# Designing a nanobody against an iron dependent repressor domain

Target, an iron dependent repressor N-terminal DNA binding domain protein from Eubacteriales: MLTYAQKKYLFAIYRLGQTGGVISSSDVSRLVGVSKASTVKMTQRLSDEGYILKEPYGKISLTDAGIKASSALFSSCLILCDFLKNRVGIDEKEADEDAVRIVAQVSENTVDKLVRFALGDAVNA
Starting nanobody, numbered straight along the chain like the target: QVQLQESGGGLVQAGGSLRLSCAASGRTFSTIFFGWFRQAPGKEREFVATVVTPIDETVYADFVKGRFTLSRDNAKNMVYLQMNSLKPEDTAVYYCGALQSTRNAKSAANYNYWGQGTQVTVSS

Co-folded model of the target and the binder:
């Protein structure tokens, strides 16, 4: 399905889109921390798989499928980051980085169960 | 920052229905819960319903007893509260709130952002 690298790019594109501006491949390259050549290659693959649309002059937008996939990843990251910070006591920067690693590299079933565990006290207290 | 704007309130007879809307804008991507609360004069804000954004699951206060339904339209950043079988005791200002952490979503004190509220008045 989605690889770790693909999840990182989708997450970056989703975050850039949340600020309301035009998403450029240059901004994606900078946020992910990779070359423009690598960004062009990966964004083409994501476009071929139906997650993004590539537009002239390096502009990018998410499809409905892209929005669905990236918003789910982002939501899980938000919950796990908050849990790591406020329940486990991890520093904010480290918690943010580790939440992304967990969501991107750990099996979807395990992530889902961790997310539900983190939410259990928030809705049942 | 998140901005919330409620609408759809009004005057309705007991047994009637209203649909409240909450338009969310700004940096909404950090929101873990959207919640509906209500406040009658001289009372504290009372939990009505909340939705957990990542799993799209809803939780209702006990007094709702199936009369209200919370729903979302993620594409439009809209949250709705369908209120049926309204009673005079449902009369209150209804507020939409956004909570950006895994804190207790039934507690108004934990919510980060609030709308201005919309008045619901149920006459007998």
């Amino acid at each position: 399905m989605l690889t770790y690298a693909q999840k990182k790019y989708l997450f970056a594109i989703y975050r850039l889109g949340q600020t309301g501006g035009v998403i450029s491949s240059s901004d994606v390259s900078r946020l992910v921390g990779v070359s423009k050549a690598s960004t062009v290659k990966m964004t083409q693959r994501l476009s071929d798989e139906g997650y993004i649309l590539k537009e002239p002059y390096g502009k990018i937008s998410l499809t409905d499928a892209g929005i669905k996939a990236s918003s789910a990843l982002f939501s899980s990251c938000l919950i796990l980051c908050d849990f790591l910070k406020n329940r486990v006591g991890i520093d904010e920067k480290e918690a943010d980085e580790d939440a992304v690693r967990i969501v991107a590299q750990v099996s979807e079933n395990t992530v889902d169960k961790l997310v539900r565990f983190a939410l259990g006290d928030a809705v049942n207290a | 920052q998140v901005q919330l704007q409620e609408s759809g309130g009004g005057l309705v007879q007991a047994g009637g229905s209203l649909r409240l809307s909450c338009a969310a804008s700004g940096r909404t991507f950090s929101t873990i819960f959207f919640g509906w609360f209500r406040q009658a004069p001289g009372k504290e804000r009372e939990f009505v319903a909340t939705v957990v954004t990542p799993i799209d699951e809803t939780v209702y206060a006990d007094f709702v007893k199936g009369r209200f339904t919370l729903s979302r339209d993620n594409a439009k950043n809209m949250v709705y509260l369908q209120m049926n079988s309204l009673k005079p005791e449902d009369t209150a200002v209804y507020y939409c709130g956004a909570l950006q952490s895994t804190r207790n979503a039934k507690s108004a004190a934990n919510y980060n952002y609030w709308g201005q509220g919309t008045q619901v008045t149920v006459s007998s």

Nothing described here has been made or tested in a laboratory: the structures are computed models, and every statement about binding is a prediction.

1. Does F29M/T53I/P54A make this nanobody a weaker binder of the target? No, a much stronger one is predicted, and all three substitutions are carried forward. Position 29 is in CDR1, while 53 and 54 are in CDR2. The original Phe29 rests against the target's Gln18 and Phe74; Met29 keeps both, adds Tyr14 and Arg15, and its backbone now hydrogen-bonds to Gln18. Thr53 hardly meets Ser75, whereas Ile53 lies firmly against Ser71 and Ser75. Ala54 gives up Pro54's contact with Ile79, keeps Ser75 and gains Ser76. Nearby, the binder's Asp56 forms a salt bridge with the target's Lys68. Met and Ile probably help by offering more nonpolar contact, but the three changes came together, so none can be credited alone.

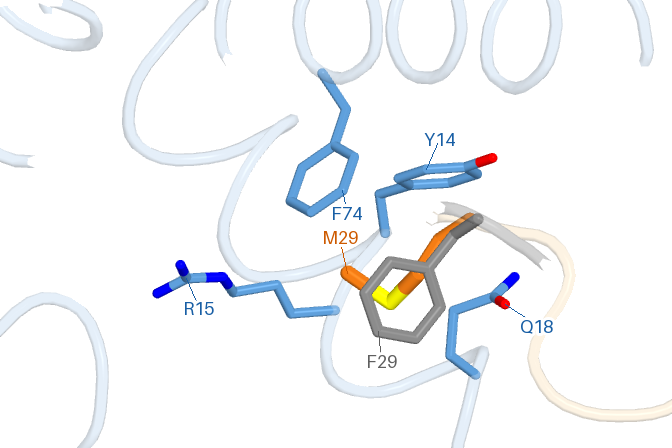
F29M in close-up, with the old side chain in gray, the new one in orange and the target's Tyr14, Arg15, Gln18 and Phe74 in blue. Dashes in these pictures mark polar contacts in a single prediction; the discussion ignores those that don't recur across predictions.

2. True or false: R103W would cost the binder some of its binding to the target. True, and the predicted loss is large, so the working design keeps Arg103. This CDR3 residue sits at the edge of the interface, where arginine only grazes the target's Ala122. Tryptophan does no more than that, so its large aromatic ring finds no new partner. Elsewhere, Met29 loses its contact with Arg15, and the salt bridge between the binder's Asp56 and the target's Lys68 disappears. Those losses fit a weaker complex, but the contacts don't show why a change at position 103 would cause them.

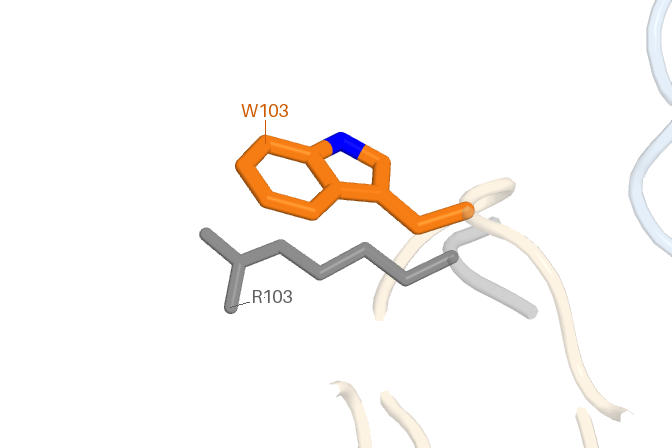
R103W in close-up, with no target residue near enough to be drawn.

3. Does binding survive M29D/I32F/T102L intact? No, it is predicted to weaken greatly, and the working design stands. In CDR1, Met29 touches Tyr14, Arg15, Gln18 and Phe74; Asp29 keeps only Gln18 and Phe74 and loses the backbone hydrogen bond to Gln18. Phe32 retains Ile32's contacts with Leu78 and Ile79 and adds Asp82. In CDR3, Thr102 had hydrogen-bonded to Asp82, which Leu102 cannot do through its side chain; it touches Asp82 and Leu119 instead. The salt bridge from Asp56 to Lys68 is lost too. A charged aspartate is probably a poor stand-in for methionine beside Phe74, though the variant doesn't separate its three changes.

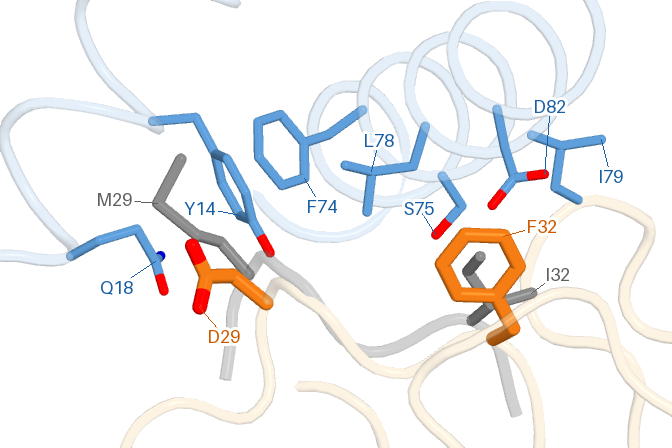
M29D and I32F in close-up, with the target's Gln18, Phe74, Leu78, Ile79 and Asp82 among the residues drawn.

4. Does R27V/I32T/I55Y make this nanobody a weaker binder of the target? Yes, much weaker by prediction, and none of the three is kept. In the working design, Arg27 of CDR1 lightly meets Gln18, Ile32 of CDR1 sits against Leu78 and Ile79, and Ile55 of CDR2 lies along Arg116. The variant's modelled complex is too uncertain for its new contacts to be trusted. One plausible factor is Thr32, which is smaller and more polar than isoleucine and so less suited to Leu78 and Ile79. The blame could equally lie with either of the other two substitutions.

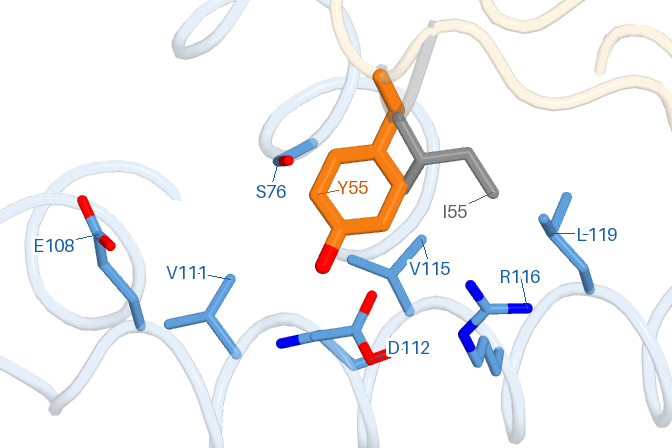
I55Y in close-up, with Val115, Arg116 and Leu119 among the target residues drawn.

5. True or false: E57N would cost the binder some of its binding to the target. True; a large loss is predicted, and Glu57 stays. This CDR2 glutamate forms a salt bridge with the target's Arg116. Asparagine is polar but uncharged, so it cannot replace that bridge, and the model shows it making no lasting contact with the target. The neighboring salt bridge between Asp56 and Lys68 also goes, as does Ala54's contact with Ser76, while Thr102 gains a backbone hydrogen bond to Asp82. With only one substitution made, the result points to position 57 itself, and the missing negative charge is the likely reason.

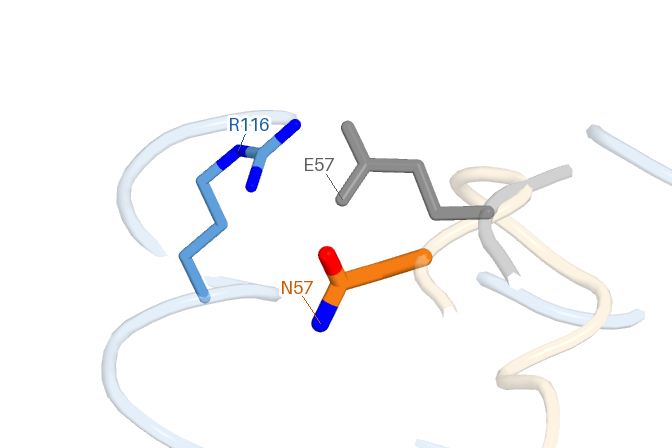
E57N in close-up, facing the target's Arg116.

6. Does binding survive G26S/T31I/E57D intact? No, it is predicted to weaken, though less drastically than with E57N, and the working design is unchanged. Asp57 still forms the salt bridge with Arg116, so the charge pairing in CDR2 is preserved. In CDR1, Gly26 had a slight contact with Gln18 that Ser26 doesn't hold, and Ile31 meets Ser75 and Leu78 as lightly as Thr31 did. These small differences don't really explain the result. It does suggest that keeping the negative charge at 57 isn't enough to protect binding when the other two positions change as well.

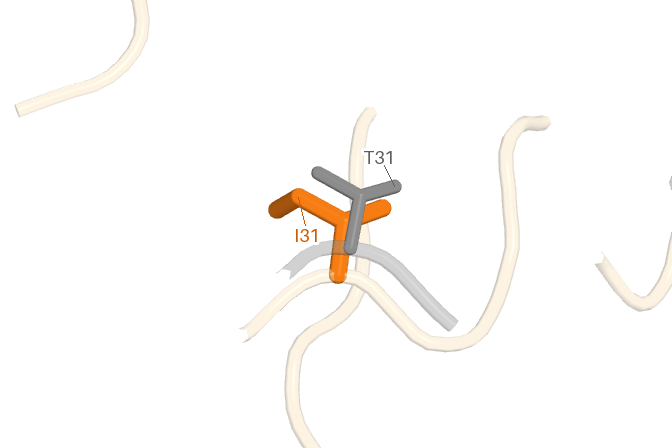
T31I in close-up, with no target residue near enough to be drawn.

7. Does R27E/V52E/K106R make this nanobody a weaker binder of the target? Yes, a much weaker one is predicted, and the three changes are dropped. Before them, Arg27 in CDR1 brushes Gln18, Val52 in CDR2 sits against Leu119, and the side chain of Lys106 in CDR3 hydrogen-bonds to the backbone of Val123. The model gives no dependable placement for the changed binder, so its contacts can't be compared. V52E is a reasonable suspect, since it would put a charged group where a nonpolar one had met leucine. K106R at least keeps the positive charge, but the variant cannot clear or convict any of them.

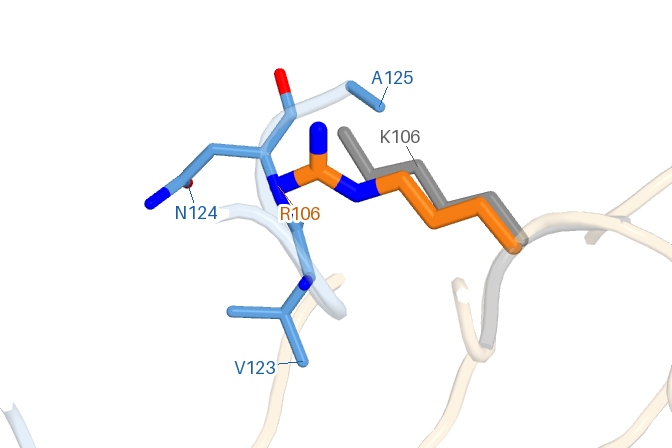
K106R in close-up, with the variant laid onto the earlier design's pose beside the target's Val123, Asn124 and Ala125.

8. True or false: M29Y would cost the binder some of its binding to the target. True, with a large loss predicted, so Met29 remains. Tyr29 still touches Tyr14, Gln18 and Phe74, but the contact with Arg15 and the backbone hydrogen bond to Gln18 are both gone. The salt bridge between Asp56 and Lys68 is missing as well. This is a single substitution, so the preference for methionine over tyrosine can be tied to this position. Tyrosine's ring is bulkier and more rigid than methionine's flexible chain, which may be why the loop no longer settles in the same way.

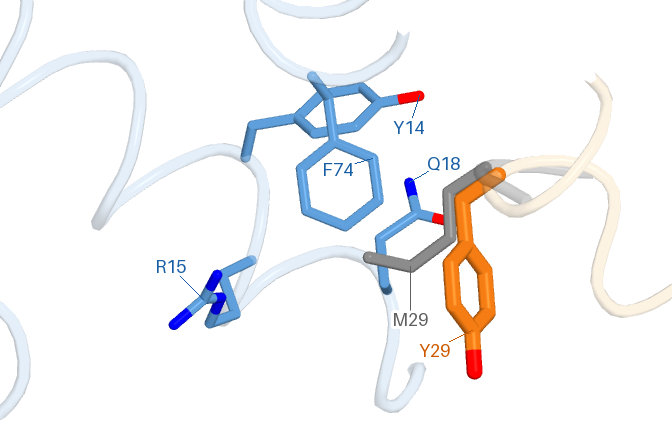
M29Y in close-up, with the target's Tyr14, Arg15, Gln18 and Phe74.

9. Does binding survive S30D/I32T/I55P intact? No, it is expected to weaken greatly, and the working design goes on as before. Ser30 in CDR1 has only passing contact with Phe74 and Leu78, Ile32 is set against Leu78 and Ile79, and Ile55 in CDR2 covers part of Arg116. No reliable arrangement of the new complex emerges, so what replaces these contacts is unknown. Asp30 would bring a charge close to two nonpolar target residues, which is one possible reason for the loss. I32T now appears in a second poor variant, but again with company, so its own effect remains unmeasured.

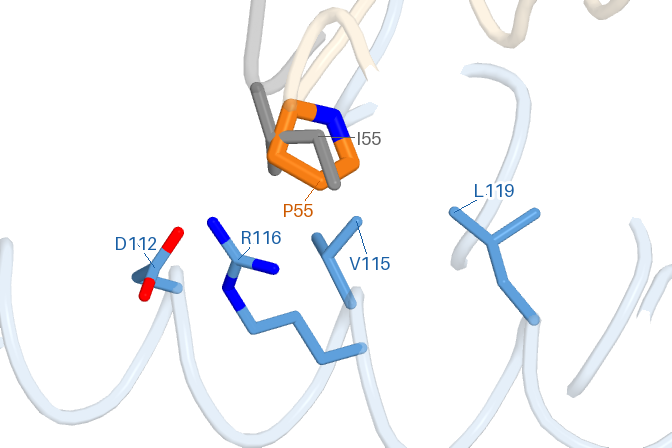
I55P in close-up, with the target's Asp112, Val115, Arg116 and Leu119.

10. Does N104K make this nanobody a weaker binder of the target? No, a stronger one is predicted, and Lys104 joins the working design. Asn104, in CDR3, has only light contact with Ala122 and Ala125; Lys104 rests properly against Ala125, probably because its longer chain offers more surface. Other contacts shift too. Val52 moves from Leu119 to Val123, Asp56 gains contact with Lys68, and Lys106 gains contact with Asn124. Against that, Met29 loses Arg15 and Ile32 loses Leu78. As the only change made, N104K can be credited with the predicted gain, even though its effects spread beyond its own position.

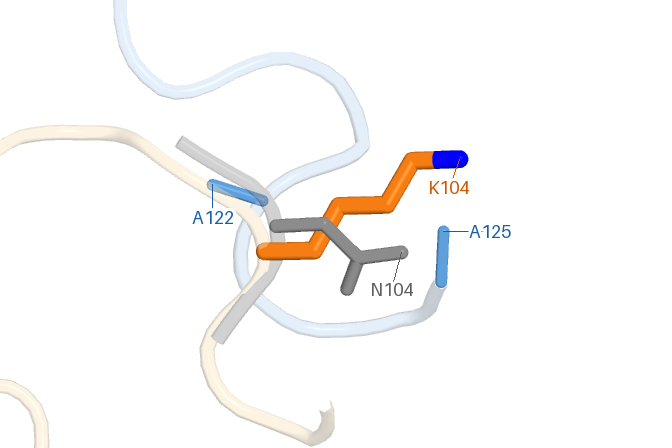
N104K in close-up, beside the target's Ala122 and Ala125.

11. True or false: M29F/I53T/K104N would cost the binder some of its binding to the target. True, and a great deal of it by prediction, so the working design is kept. All three positions return to their starting residues. Phe29 loses Tyr14 and the backbone hydrogen bond to Gln18, Thr53 keeps only a faint contact with Ser75, and Asn104 goes back to skimming Ala122 and Ala125. Phe33 and Val52 do gain Leu119, but Asp56 loses its contact with Lys68. The likely reason is the reduced contact at all three sites, and the variant doesn't say which matters most.

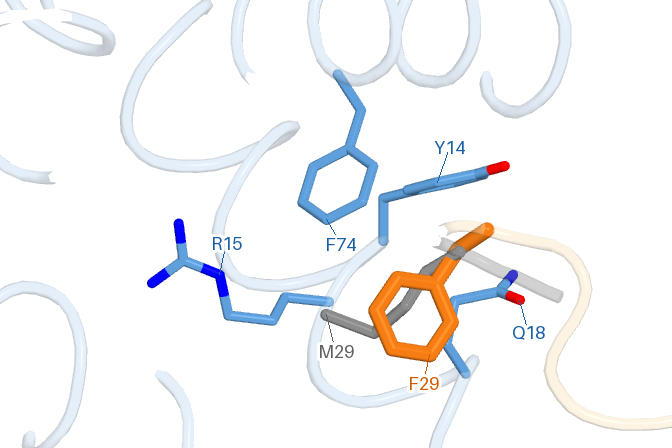
M29F in close-up, with the target's Tyr14, Arg15, Gln18 and Phe74.

12. Does binding survive F33I intact? No, a large weakening is predicted, and Phe33 stays. This CDR1 phenylalanine lies against the target's Ala122 and Val123, while Ile33 manages only slight contact with Val123. Some contacts improve: Ile32 regains Leu78, Val52 reaches Leu119, and the backbone of Ala54 hydrogen-bonds to Ser75. Others go, including the contact between Asp56 and Lys68 and a backbone hydrogen bond from the binder's Asn74 to Asp64. Isoleucine is nonpolar too, so greasiness alone doesn't seem to suffice here; the larger aromatic ring probably fills the space better.

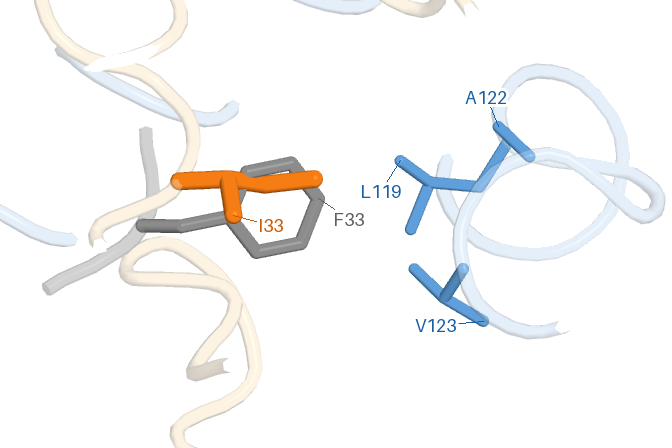
F33I in close-up, with the target's Leu119, Ala122 and Val123.

13. Does F33I/A54N/K104M make this nanobody a weaker binder of the target? Yes, much weaker by prediction, and the working design is unaltered. Ile33 now has no lasting contact with the target. Asn54, in CDR2, looks busy: it hydrogen-bonds to the backbone of Ser71 and to Ser75, and also touches Ala72. Met104 keeps the contact with Ala125 but not lysine's positive charge. Met29's backbone hydrogen bond to Gln18 is lost, as is Ile53's contact with Ser71. The new polar contacts evidently don't make up for the rest, and F33I, already costly alone, is probably part of the reason.

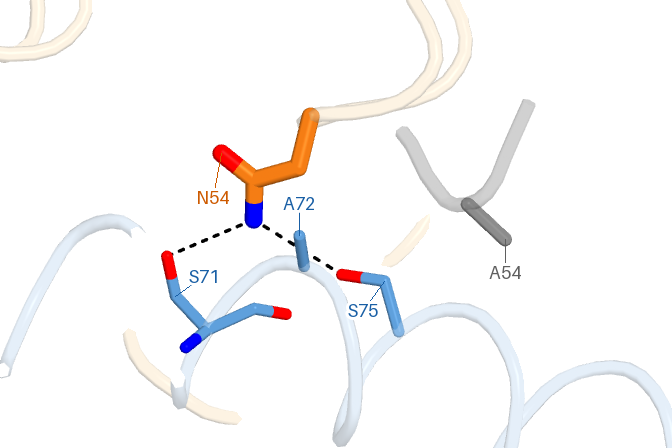
A54N in close-up, with the old binder laid onto the new pose beside the target's Ser71, Ala72 and Ser75.

14. True or false: T31K/V52Y/K106Q would cost the binder some of its binding to the target. True; the predicted loss is large, and all three substitutions are set aside. Thr31 had only a glancing contact with Ser75, so little was at stake there. Val52 sits against Val123, and Lys106 lies along Asn124 and Ala125, so these two positions had more to lose. The variant's complex isn't modelled clearly enough to show what the new side chains do. Tyr52 may simply be too large for a place that held valine, but that is a guess from size, and the other changes could matter as much.

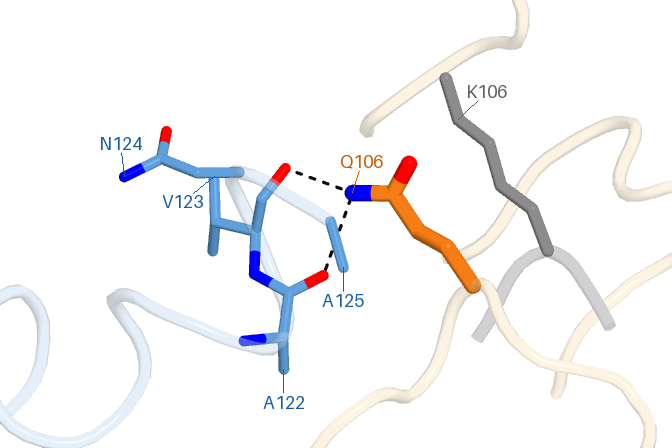
K106Q in close-up, with the target's Ala122, Val123, Asn124 and Ala125.

15. Does binding survive V52W/I53V/R103W intact? No, it is predicted to weaken greatly, and nothing is carried forward. In CDR2, Val52 touches Val123 and Ile53 covers Ser71 and Ser75; in CDR3, Arg103 barely reaches Ala122. The modelled position of the new complex is too unsure to interpret. I53V is the mildest change, trimming a nonpolar side chain slightly, while the two tryptophans add a great deal of bulk. That bulk is the likelier problem, and R103W was already unfavorable on its own in an earlier working design, but this variant can't divide the loss among the three.

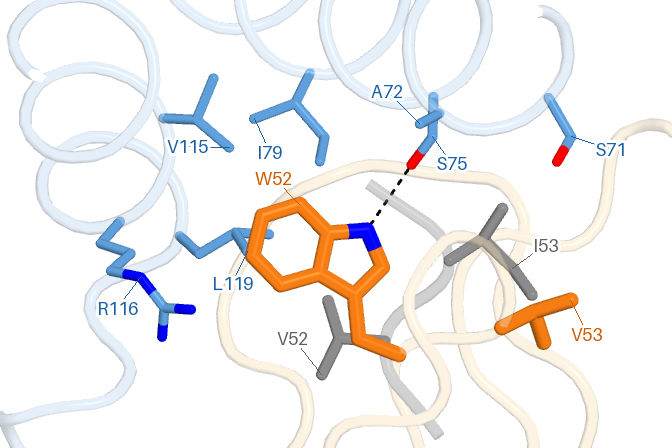
V52W and I53V in close-up, with Ser71, Ser75, Arg116 and Leu119 among the target residues drawn.

16. Does I53V/E57Y/A105Y make this nanobody a weaker binder of the target? Yes, a much weaker one is predicted, and the working design holds. Ile53 had covered Ser71 and Ser75, Glu57 had its salt bridge with Arg116, and Ala105 in CDR3 had paired with Ala122 through hydrogen bonding between the two backbones. No trustworthy pose shows what becomes of these contacts. Tyr57 has no negative charge to offer Arg116, which is a likely reason and agrees with the poor showing of E57N. Tyr105 might also disturb the backbone pairing, but nothing here tests that separately.

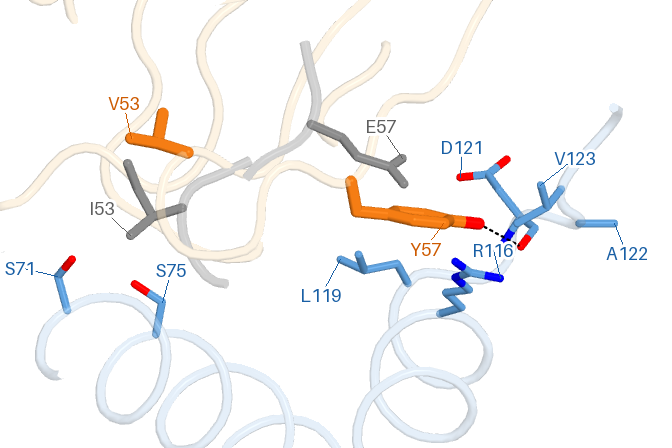
E57Y and I53V in close-up, with Ser71, Ser75, Arg116 and Leu119 among the target residues drawn.

17. True or false: V52I/T102N/A109R would cost the binder some of its binding to the target. False; it is predicted to gain binding, and all three substitutions enter the working design. Ile52 keeps Val123 and adds Leu119, as might be expected of a slightly larger nonpolar side chain. In CDR3, Thr102 gives up its hydrogen bond to Asp82 and its contact with Ile79; Asn102 instead hydrogen-bonds to the backbone of Ala118 and touches Leu119. Position 109 has no lasting contact before or after. Met29 regains Arg15, Ile32 regains Leu78, and Phe33 exchanges Ala122 for Leu119. The gain belongs to the set, not to any one member.

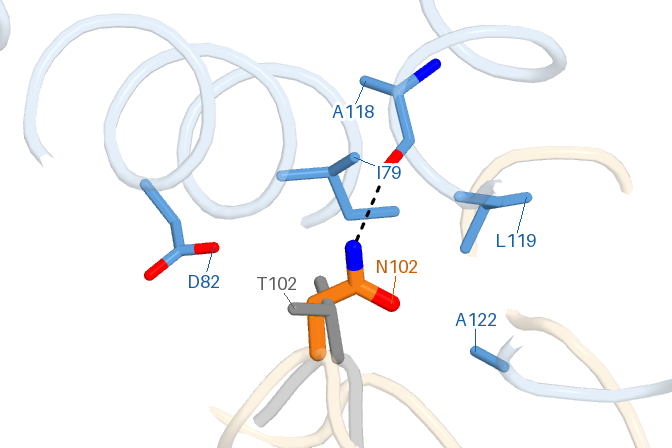
T102N in close-up, with the target's Ile79, Asp82, Ala118, Leu119 and Ala122.

The best design overall is this one, which differs from the start by F29M/V52I/T53I/P54A/T102N/N104K/A109R and is predicted to bind far better: QVQLQESGGGLVQAGGSLRLSCAASGRTMSTIFFGWFRQAPGKEREFVATVIIAIDETVYADFVKGRFTLSRDNAKNMVYLQMNSLKPEDTAVYYCGALQSNRKAKSARNYNYWGQGTQVTVSS

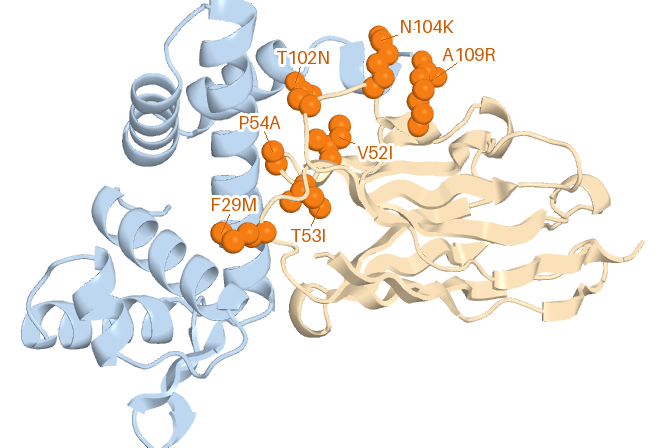
The whole final complex, with the target in pale blue, the binder in pale orange and the side chains that differ from the start as orange spheres.

What does this target want from a binder? The predictions favor a nonpolar surface with well-placed charges around it. At position 29, methionine suits the patch formed by Tyr14, Arg15, Gln18 and Phe74; tyrosine does worse by itself, and aspartate and phenylalanine appear only in poorer combinations. Position 33 favors phenylalanine, since isoleucine alone is costly. Position 52, facing Leu119 and Val123, seems to want a modest aliphatic side chain: isoleucine came in with a gain, while glutamate, tyrosine and tryptophan all came with losses, though always in company. Isoleucine at 32, 53 and 55 is also worth keeping, with the same caution.

The charges should answer the target's own. Glu57 pairs with Arg116, and losing that charge is predicted to be expensive. Aspartate keeps the pairing, but the one variant that carried it was still weaker. Asp56 pairs with Lys68. On the other side, Lys104 reaches Ala125 and, in the final model, forms a salt bridge with Asp121. Lys106 hydrogen-bonds to the backbone of Val123, and Ala105 pairs with Ala122 backbone to backbone, so both are sensible to leave alone. Asn102 looks useful for its hydrogen bond to Ala118, but its share of the gain is unproven.

What to avoid is bulk without a partner, as with tryptophan at 103, and the removal of a charge that already has one. New hydrogen bonds are no guarantee either: Asn54 gained them in a variant that was still predicted to be much weaker.